Designing a nanobody against a Marinimicrobia cupin domain

This site asks a binder to cover exposed β-strands where greasy side chains, backbone amides and charged groups lie close together, and every polar group stripped of water needs a new partner. The target is an (S)-ureidoglycine aminohydrolase cupin domain-containing protein from a Marinimicrobia bacterium, or possibly one domain of it.

Target sequence: MELTTLNMYSWPIWSCEVSEFPWTYSDKETCFILEGKVIVTTDHEEVTIGPGDFIVFPKGLSCRWRVLKPIRKHYSFE

Starting nanobody: DVQLVESGGGLVQPGGSLRLSCAYSGSSFRLLYVDWYRQAPGKERELVAGIVRLGANAADSTNYADSVKGRFTISRDSAKNTVYLQMNSLKPEDTAVYYCNALVFRGNQLYLYWGQGTQVTVSS

The predicted pose of the binder on its target:
């Protein structure tokens, strides 16, 4: 068994103001939310995202982002 | 500490089936996603299938490499702390060591774990 430690705080930060937009993930994205509030709606569910959340968006996911409070997050793509 | 243990590999004839298991154990951790990879001799390790939940109580979201779509199914039994890879209609090109790969959050730190691998051999 092999173990790698990842430092999510060294990942780049993305920020977004209040807005609404569609998005399709061409690659899996792992996110750690620092600030904000977002509702992500998919064909099957609606997920509310806020500070302290980890979210992994699978490759191929189509969704709609509704940014209710300006968001800041660390992120990493595969 | 978190442990990942693959099992279920073996020798099977073309057209046969195998079910691989990735059992995870440990305390005070959150499993973020699980992927299956495979590596054939002399080739690069490649993603086979992955499973993730977007939100609490959400259904699992799955994805597959094109080469295995319709033949392989990834699933999760959270009560048994196990992720499965059901492999049907096996072909000689599926011969490889299969690895369980997991992203885990524990103690305010992210860890990427690789299991030791389980051999799958598809041969006449």
């Amino acid at each position: 068994m092999e173990l790698t430690t990842l430092n999510m705080y060294s990942w780049p930060i993305w920020s977004c103001e209040v807005s609404e937009f569609p998005w399709t993930y061409s690659d899996k994205e792992t996110c750690f939310i620092l600030e904000g509030k977002v509702i992500v709606t998919t064909d099957h569910e609606e997920v509310t995202i806020g500070p302290g959340d980890f979210i992994v968006f699978p490759k191929g996911l189509s969704c709609r982002w509704r940014v209710l409070k300006p968001i800041r997050k660390h992120y990493s793509f595969e | 500490d978190v442990q990942l243990v693959e099992s279920g590999g073996g020798l099977v004839q073309p057209g046969g089936s195998l079910r691989l298991s990735c059992a995870y154990s440990g305390s005070s951790f959150r499993l973020l996603y699980v992927d299956w990879y495979r590596q054939a001799p002399g080739k690069e390790r490649e993603l086979v299938a992955g499973i993730v939940r977007l939100g609490a109580n959400a259904a699992d979201s799955t994805n597959y490499a094109d080469s295995v779509k319709g033949r392989f199914t990834i699933s999760r039994d959270s009560a048994k702390n196990t992720v499965y890879l059901q492999m049907n209609s096996l072909k000689p090109e599926d011969t490889a060591v299969y690895y369980c790969n997991a992203l885990v959050f524990r103690g305010n730190q992210l860890y990427l774990y690789w299991g030791q691998g389980t051999q799958v051999t598809v041969s006449s």

Numbering is sequential along each chain, without an antibody scheme. Initially, the nanobody's CDR3 and the adjoining Trp114 pair with the backbone of target Glu2, Thr4 and Leu6, while CDR1 and CDR2 cover the surface around target Val56. All structures and binding outcomes here come from a prediction model, and none has been measured. Each candidate is compared with the template, the best design so far.

1. V52L and A58S, made together in CDR2, are predicted to boost binding. Leucine rests against target Val56 and Pro58 as valine does, while serine turns alanine's glancing contact with target Glu45 into a hydrogen bond. Binder Gln109 loses its contacts with target Thr5 and Leu6. This candidate cannot divide the credit, and both changes enter the template.

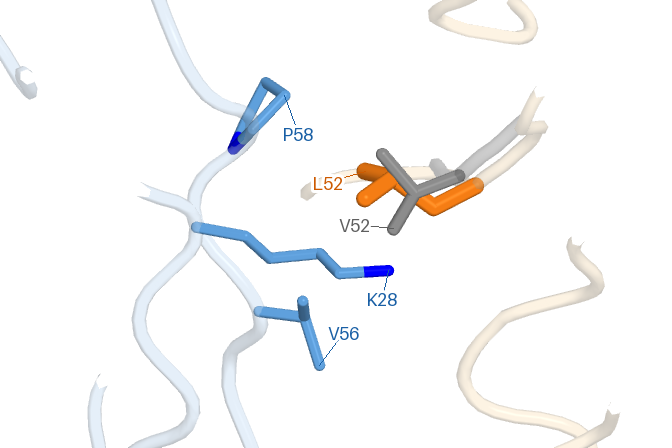
V52L beside target Lys28, Val56 and Pro58, with the old side chain gray, the new one orange and target residues blue. Each close-up shows one of several predicted models, with close polar atoms joined by dashes; the text counts only contacts that most of the models share.

2. With Y113F in CDR3, predicted binding is unchanged. Either ring lies against target Met1 and Leu3, so the hydroxyl appears to contribute little. The template keeps tyrosine.

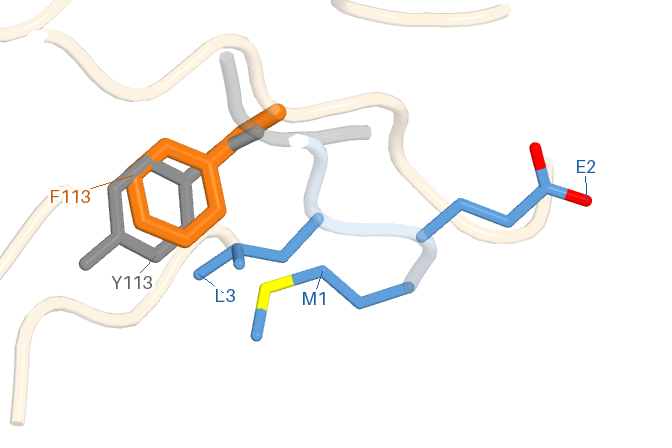
Y113F beside target Met1, Glu2 and Leu3.

3. R106Q, also in CDR3, leaves predicted binding about the same. Neither side chain holds a lasting contact with the target, which probably explains why removing the charge matters so little. Arginine stays.

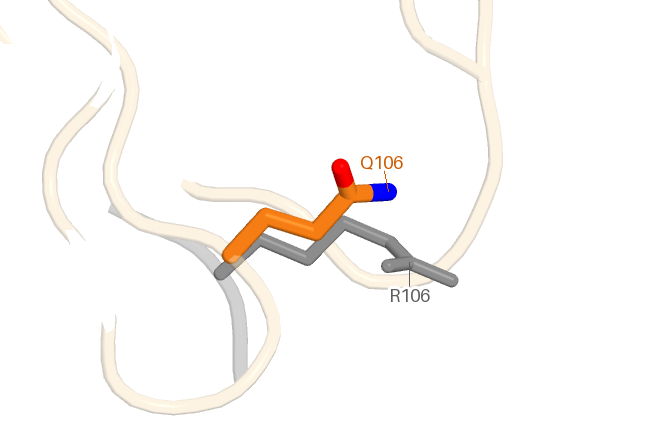
R106Q, with no target residue near enough to draw.

4. Y113V is predicted to strengthen binding. The smaller valine still reaches target Met1 and Leu3, and binder Leu103 now meets target Thr30. Position 113 sits between residues that pair with the target backbone, so a β-branched side chain, which favors extended strands, may steady that pairing. Valine is carried forward.

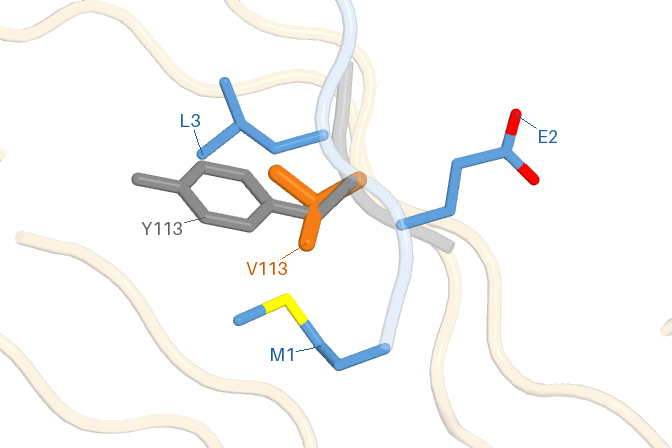
Y113V with target Met1, Glu2 and Leu3.

5. Reverting CDR2 with S58A is predicted to weaken binding. The hydrogen bond to target Glu45 disappears, and a new contact between binder Leu54 and target Val47 does not compensate. This isolates serine's contribution and suggests that its hydroxyl is a useful partner for the carboxylate. The template retains Ser58.

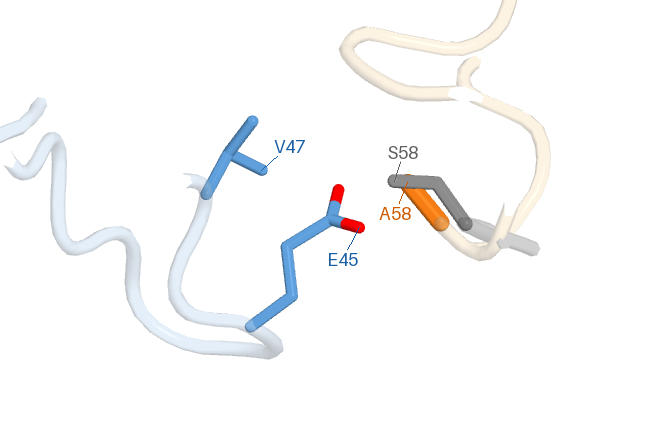
S58A near target Glu45 and Val47.

6. With F105L in CDR3, predicted binding is improved. Leucine keeps the ring's contact with target Phe54. Meanwhile binder Leu32 moves from target Phe54 to Val56, binder Leu54 gains target Val47, and binder Leu110 loses target Met8. A smaller side chain may let the neighboring loops settle better, though no single contact explains the gain. Leu105 joins the template.

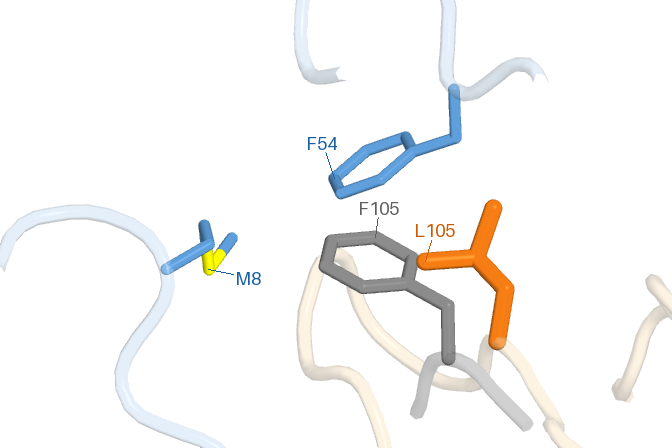
F105L beside target Met8 and Phe54.

7. Combining L52R in CDR2 with V113Y in CDR3 is predicted to diminish binding sharply. The candidate cannot be placed reliably on the target, so its contacts are unknown. In the template, Leu52 covers target Val56 and Pro58, a nonpolar patch that would plausibly resist arginine. However, tyrosine also undoes the earlier gain beside target Met1 and Leu3, so neither change can take all the blame. Both are dropped.

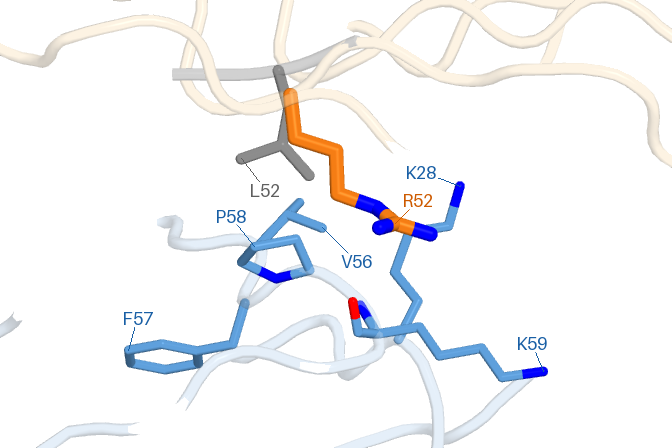
L52R laid onto the earlier design's pose, near target Lys28, Val56, Pro58 and Lys59.

8. L103Y in CDR3 greatly reduces predicted binding. Tyrosine keeps leucine's contact with target Thr30, reaches target Leu6 and hydrogen-bonds to target Glu78. These added contacts do not explain the loss, although the larger ring may crowd the interface. Leucine remains.

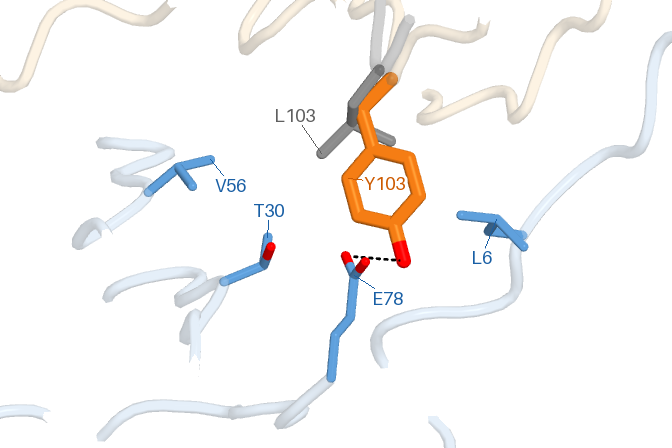
L103Y among target Leu6, Thr30, Val56 and Glu78.

9. Y33D in CDR1 is predicted to weaken binding severely. Tyrosine lies against target Lys28 and Val56 and hydrogen-bonds to target Glu78. Aspartate trades all that for a salt bridge to the same lysine, and binder Val113 loses target Met1. The ion pair apparently cannot replace the ring's reach and buried surface, so Tyr33 stays.

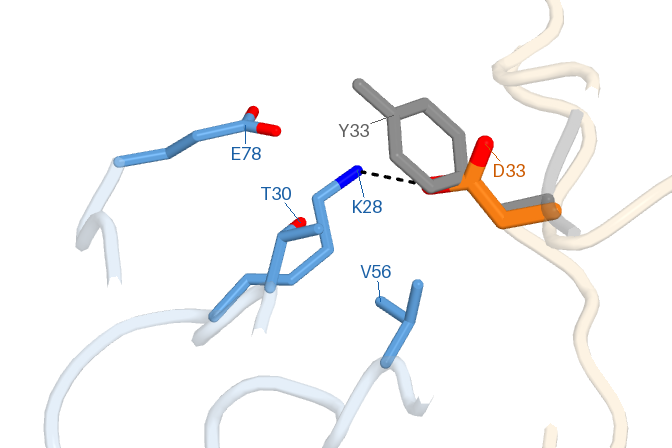
Y33D among target Lys28, Thr30, Val56 and Glu78.

10. L112K in CDR3 is predicted to boost binding. Lysine preserves the backbone hydrogen bond with target Thr4 and the packing against target Leu6, and adds a salt bridge to target Glu78. Its methylene chain seems to do leucine's job while its amine answers a carboxylate that lies near the binder's own Asp35. Binder Leu110 also regains target Met8. This candidate becomes the template.

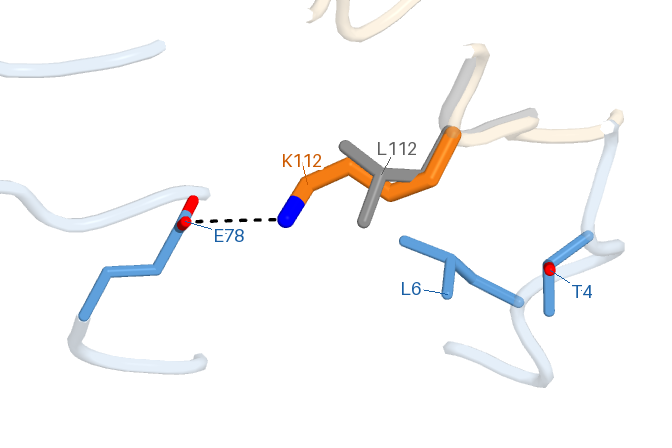
L112K beside target Thr4, Leu6 and Glu78.

11. With L110F in CDR3, predicted binding is reduced. Leucine nestles among target Leu6, Met8, Trp11 and Phe54, and phenylalanine keeps these while extending to target Thr30 and Cys31. However, binder Gln109 loses its hydrogen bond to the target Leu6 backbone, and binder Leu52 leaves target Val56. The ring may fit only by displacing other parts of the binder, and it is not adopted.

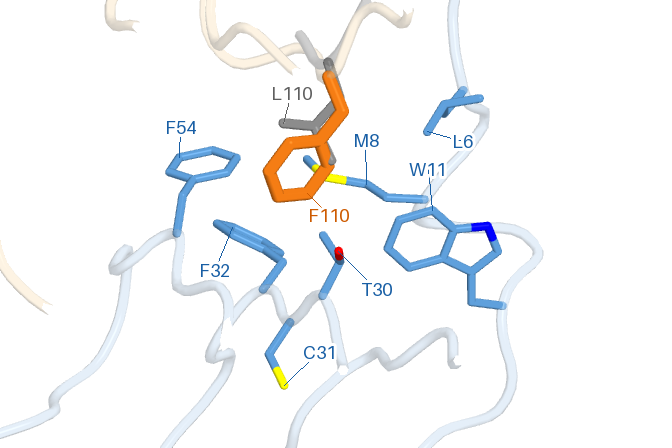
L110F among target Leu6, Met8, Trp11, Thr30, Cys31 and Phe54.

12. L110I is predicted to diminish binding. Isoleucine touches the same target residues as leucine and keeps the backbone bond to target Leu6. Elsewhere, binder Leu32 loses target Val56 and binder Tyr33 gains packing against target Glu78. The contacts offer no clear cause, but this pocket may be sensitive to where a side chain branches. Leucine is kept.

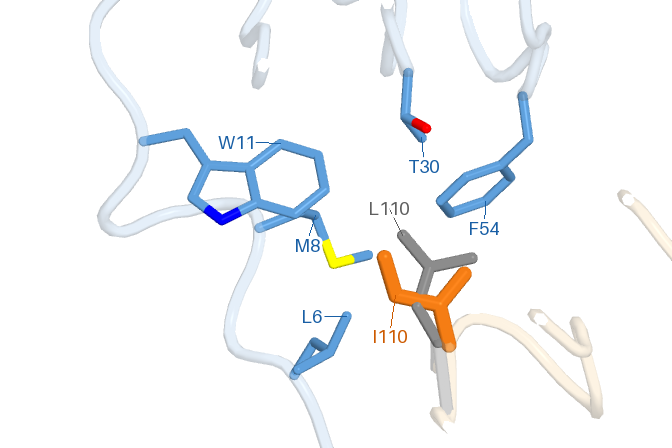
L110I among target Leu6, Met8, Trp11 and Phe54.

13. Together, L52Y and K112E reduce predicted binding. Tyrosine keeps only target Pro58, giving up leucine's contacts with target Lys28 and Val56. Glutamate preserves the backbone pairing but loses target Leu6 and the salt bridge to target Glu78, which it may repel. Binder Tyr33 also switches its hydrogen bond from target Glu78 to Lys28. Either change could be responsible, and the template takes neither.

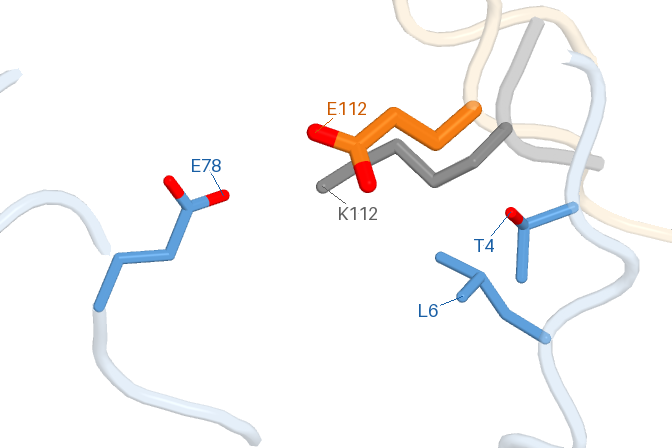
K112E beside target Thr4, Leu6 and Glu78.

14. After V113I, predicted binding is essentially unchanged. Both residues are β-branched and both touch target Met1 and Leu3, consistent with strand preference mattering more here than an extra carbon. Valine stays.

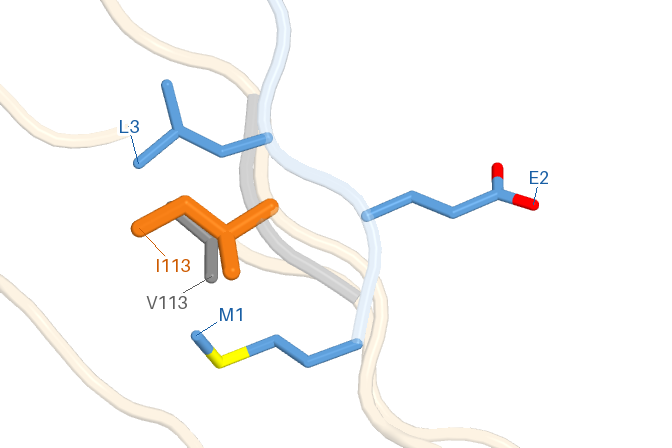
V113I beside target Met1, Glu2 and Leu3.

15. L110R is predicted to weaken binding greatly. Arginine keeps the backbone bond to target Leu6 but no longer touches target Trp11. Binder Leu103 also leaves target Thr30, and binder Gln109 releases target Thr5 and Leu6. Placing a charge in this greasy pocket probably carries a heavy desolvation cost, and the change is discarded.

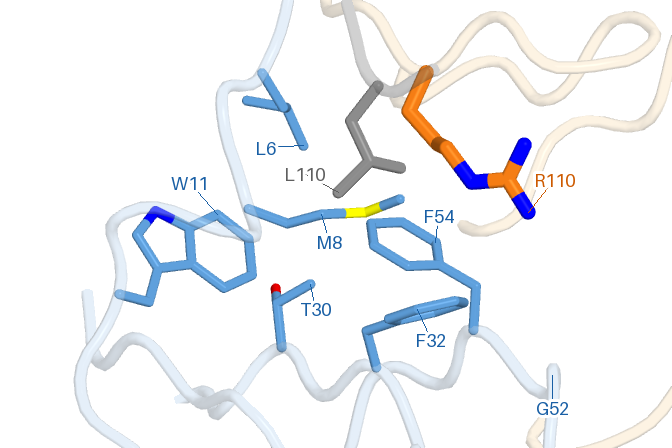
L110R among target Leu6, Met8, Trp11 and Phe54.

16. With Y33N in CDR1, predicted binding is reduced. Asparagine hydrogen-bonds to target Lys28 but gives up the ring's packing and its bond to target Glu78. Binder Lys112 now sits near the like charge of target Lys28, and binder Ser61 loses target Pro58. Again a short polar residue seems unable to stand in for tyrosine, which stays.

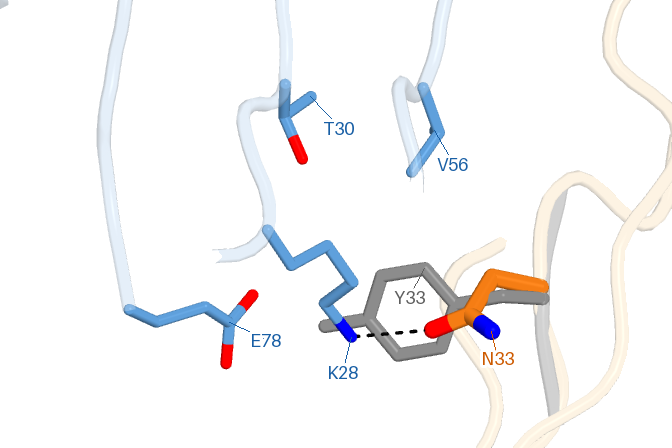
Y33N among target Lys28, Thr30, Val56 and Glu78.

The best design overall is candidate 10, carrying V52L, A58S, F105L, L112K and Y113V. Its predicted binding is greatly improved over the start, and its interface is modelled with confidence.

Final nanobody: DVQLVESGGGLVQPGGSLRLSCAYSGSSFRLLYVDWYRQAPGKERELVAGILRLGANSADSTNYADSVKGRFTISRDSAKNTVYLQMNSLKPEDTAVYYCNALVLRGNQLYKVWGQGTQVTVSS

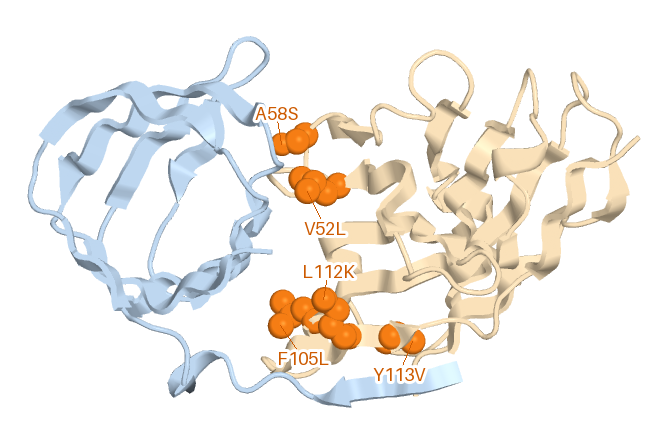
The final complex, with the target pale blue, the binder pale orange and side chains that differ from the start as orange spheres.

The predictions favor a binder that pairs with the target's N-terminal backbone through positions 110, 112 and 114. Along that stretch they prefer leucine at 110 for the pocket around target Trp11, lysine at 112 to meet target Glu78, and valine or isoleucine at 113 over target Met1 and Leu3. Nearby, leucine fares better than the aromatic residues tried at binder positions 103 and 105.

In the other loops, they favor binder Tyr33 spanning target Lys28, Val56 and Glu78, and binder Ser58 offering a hydroxyl to target Glu45. Binder Leu52 covers target Val56 and Pro58, though its separate contribution is untested. The changes they disfavor are arginine, a ring or altered branching at 110, tyrosine at 103, and short polar residues at 33. On this surface, extra contacts alone do not ensure better predicted binding, and new polar bonds appear most useful when the side chain still fits and preserves the existing packing.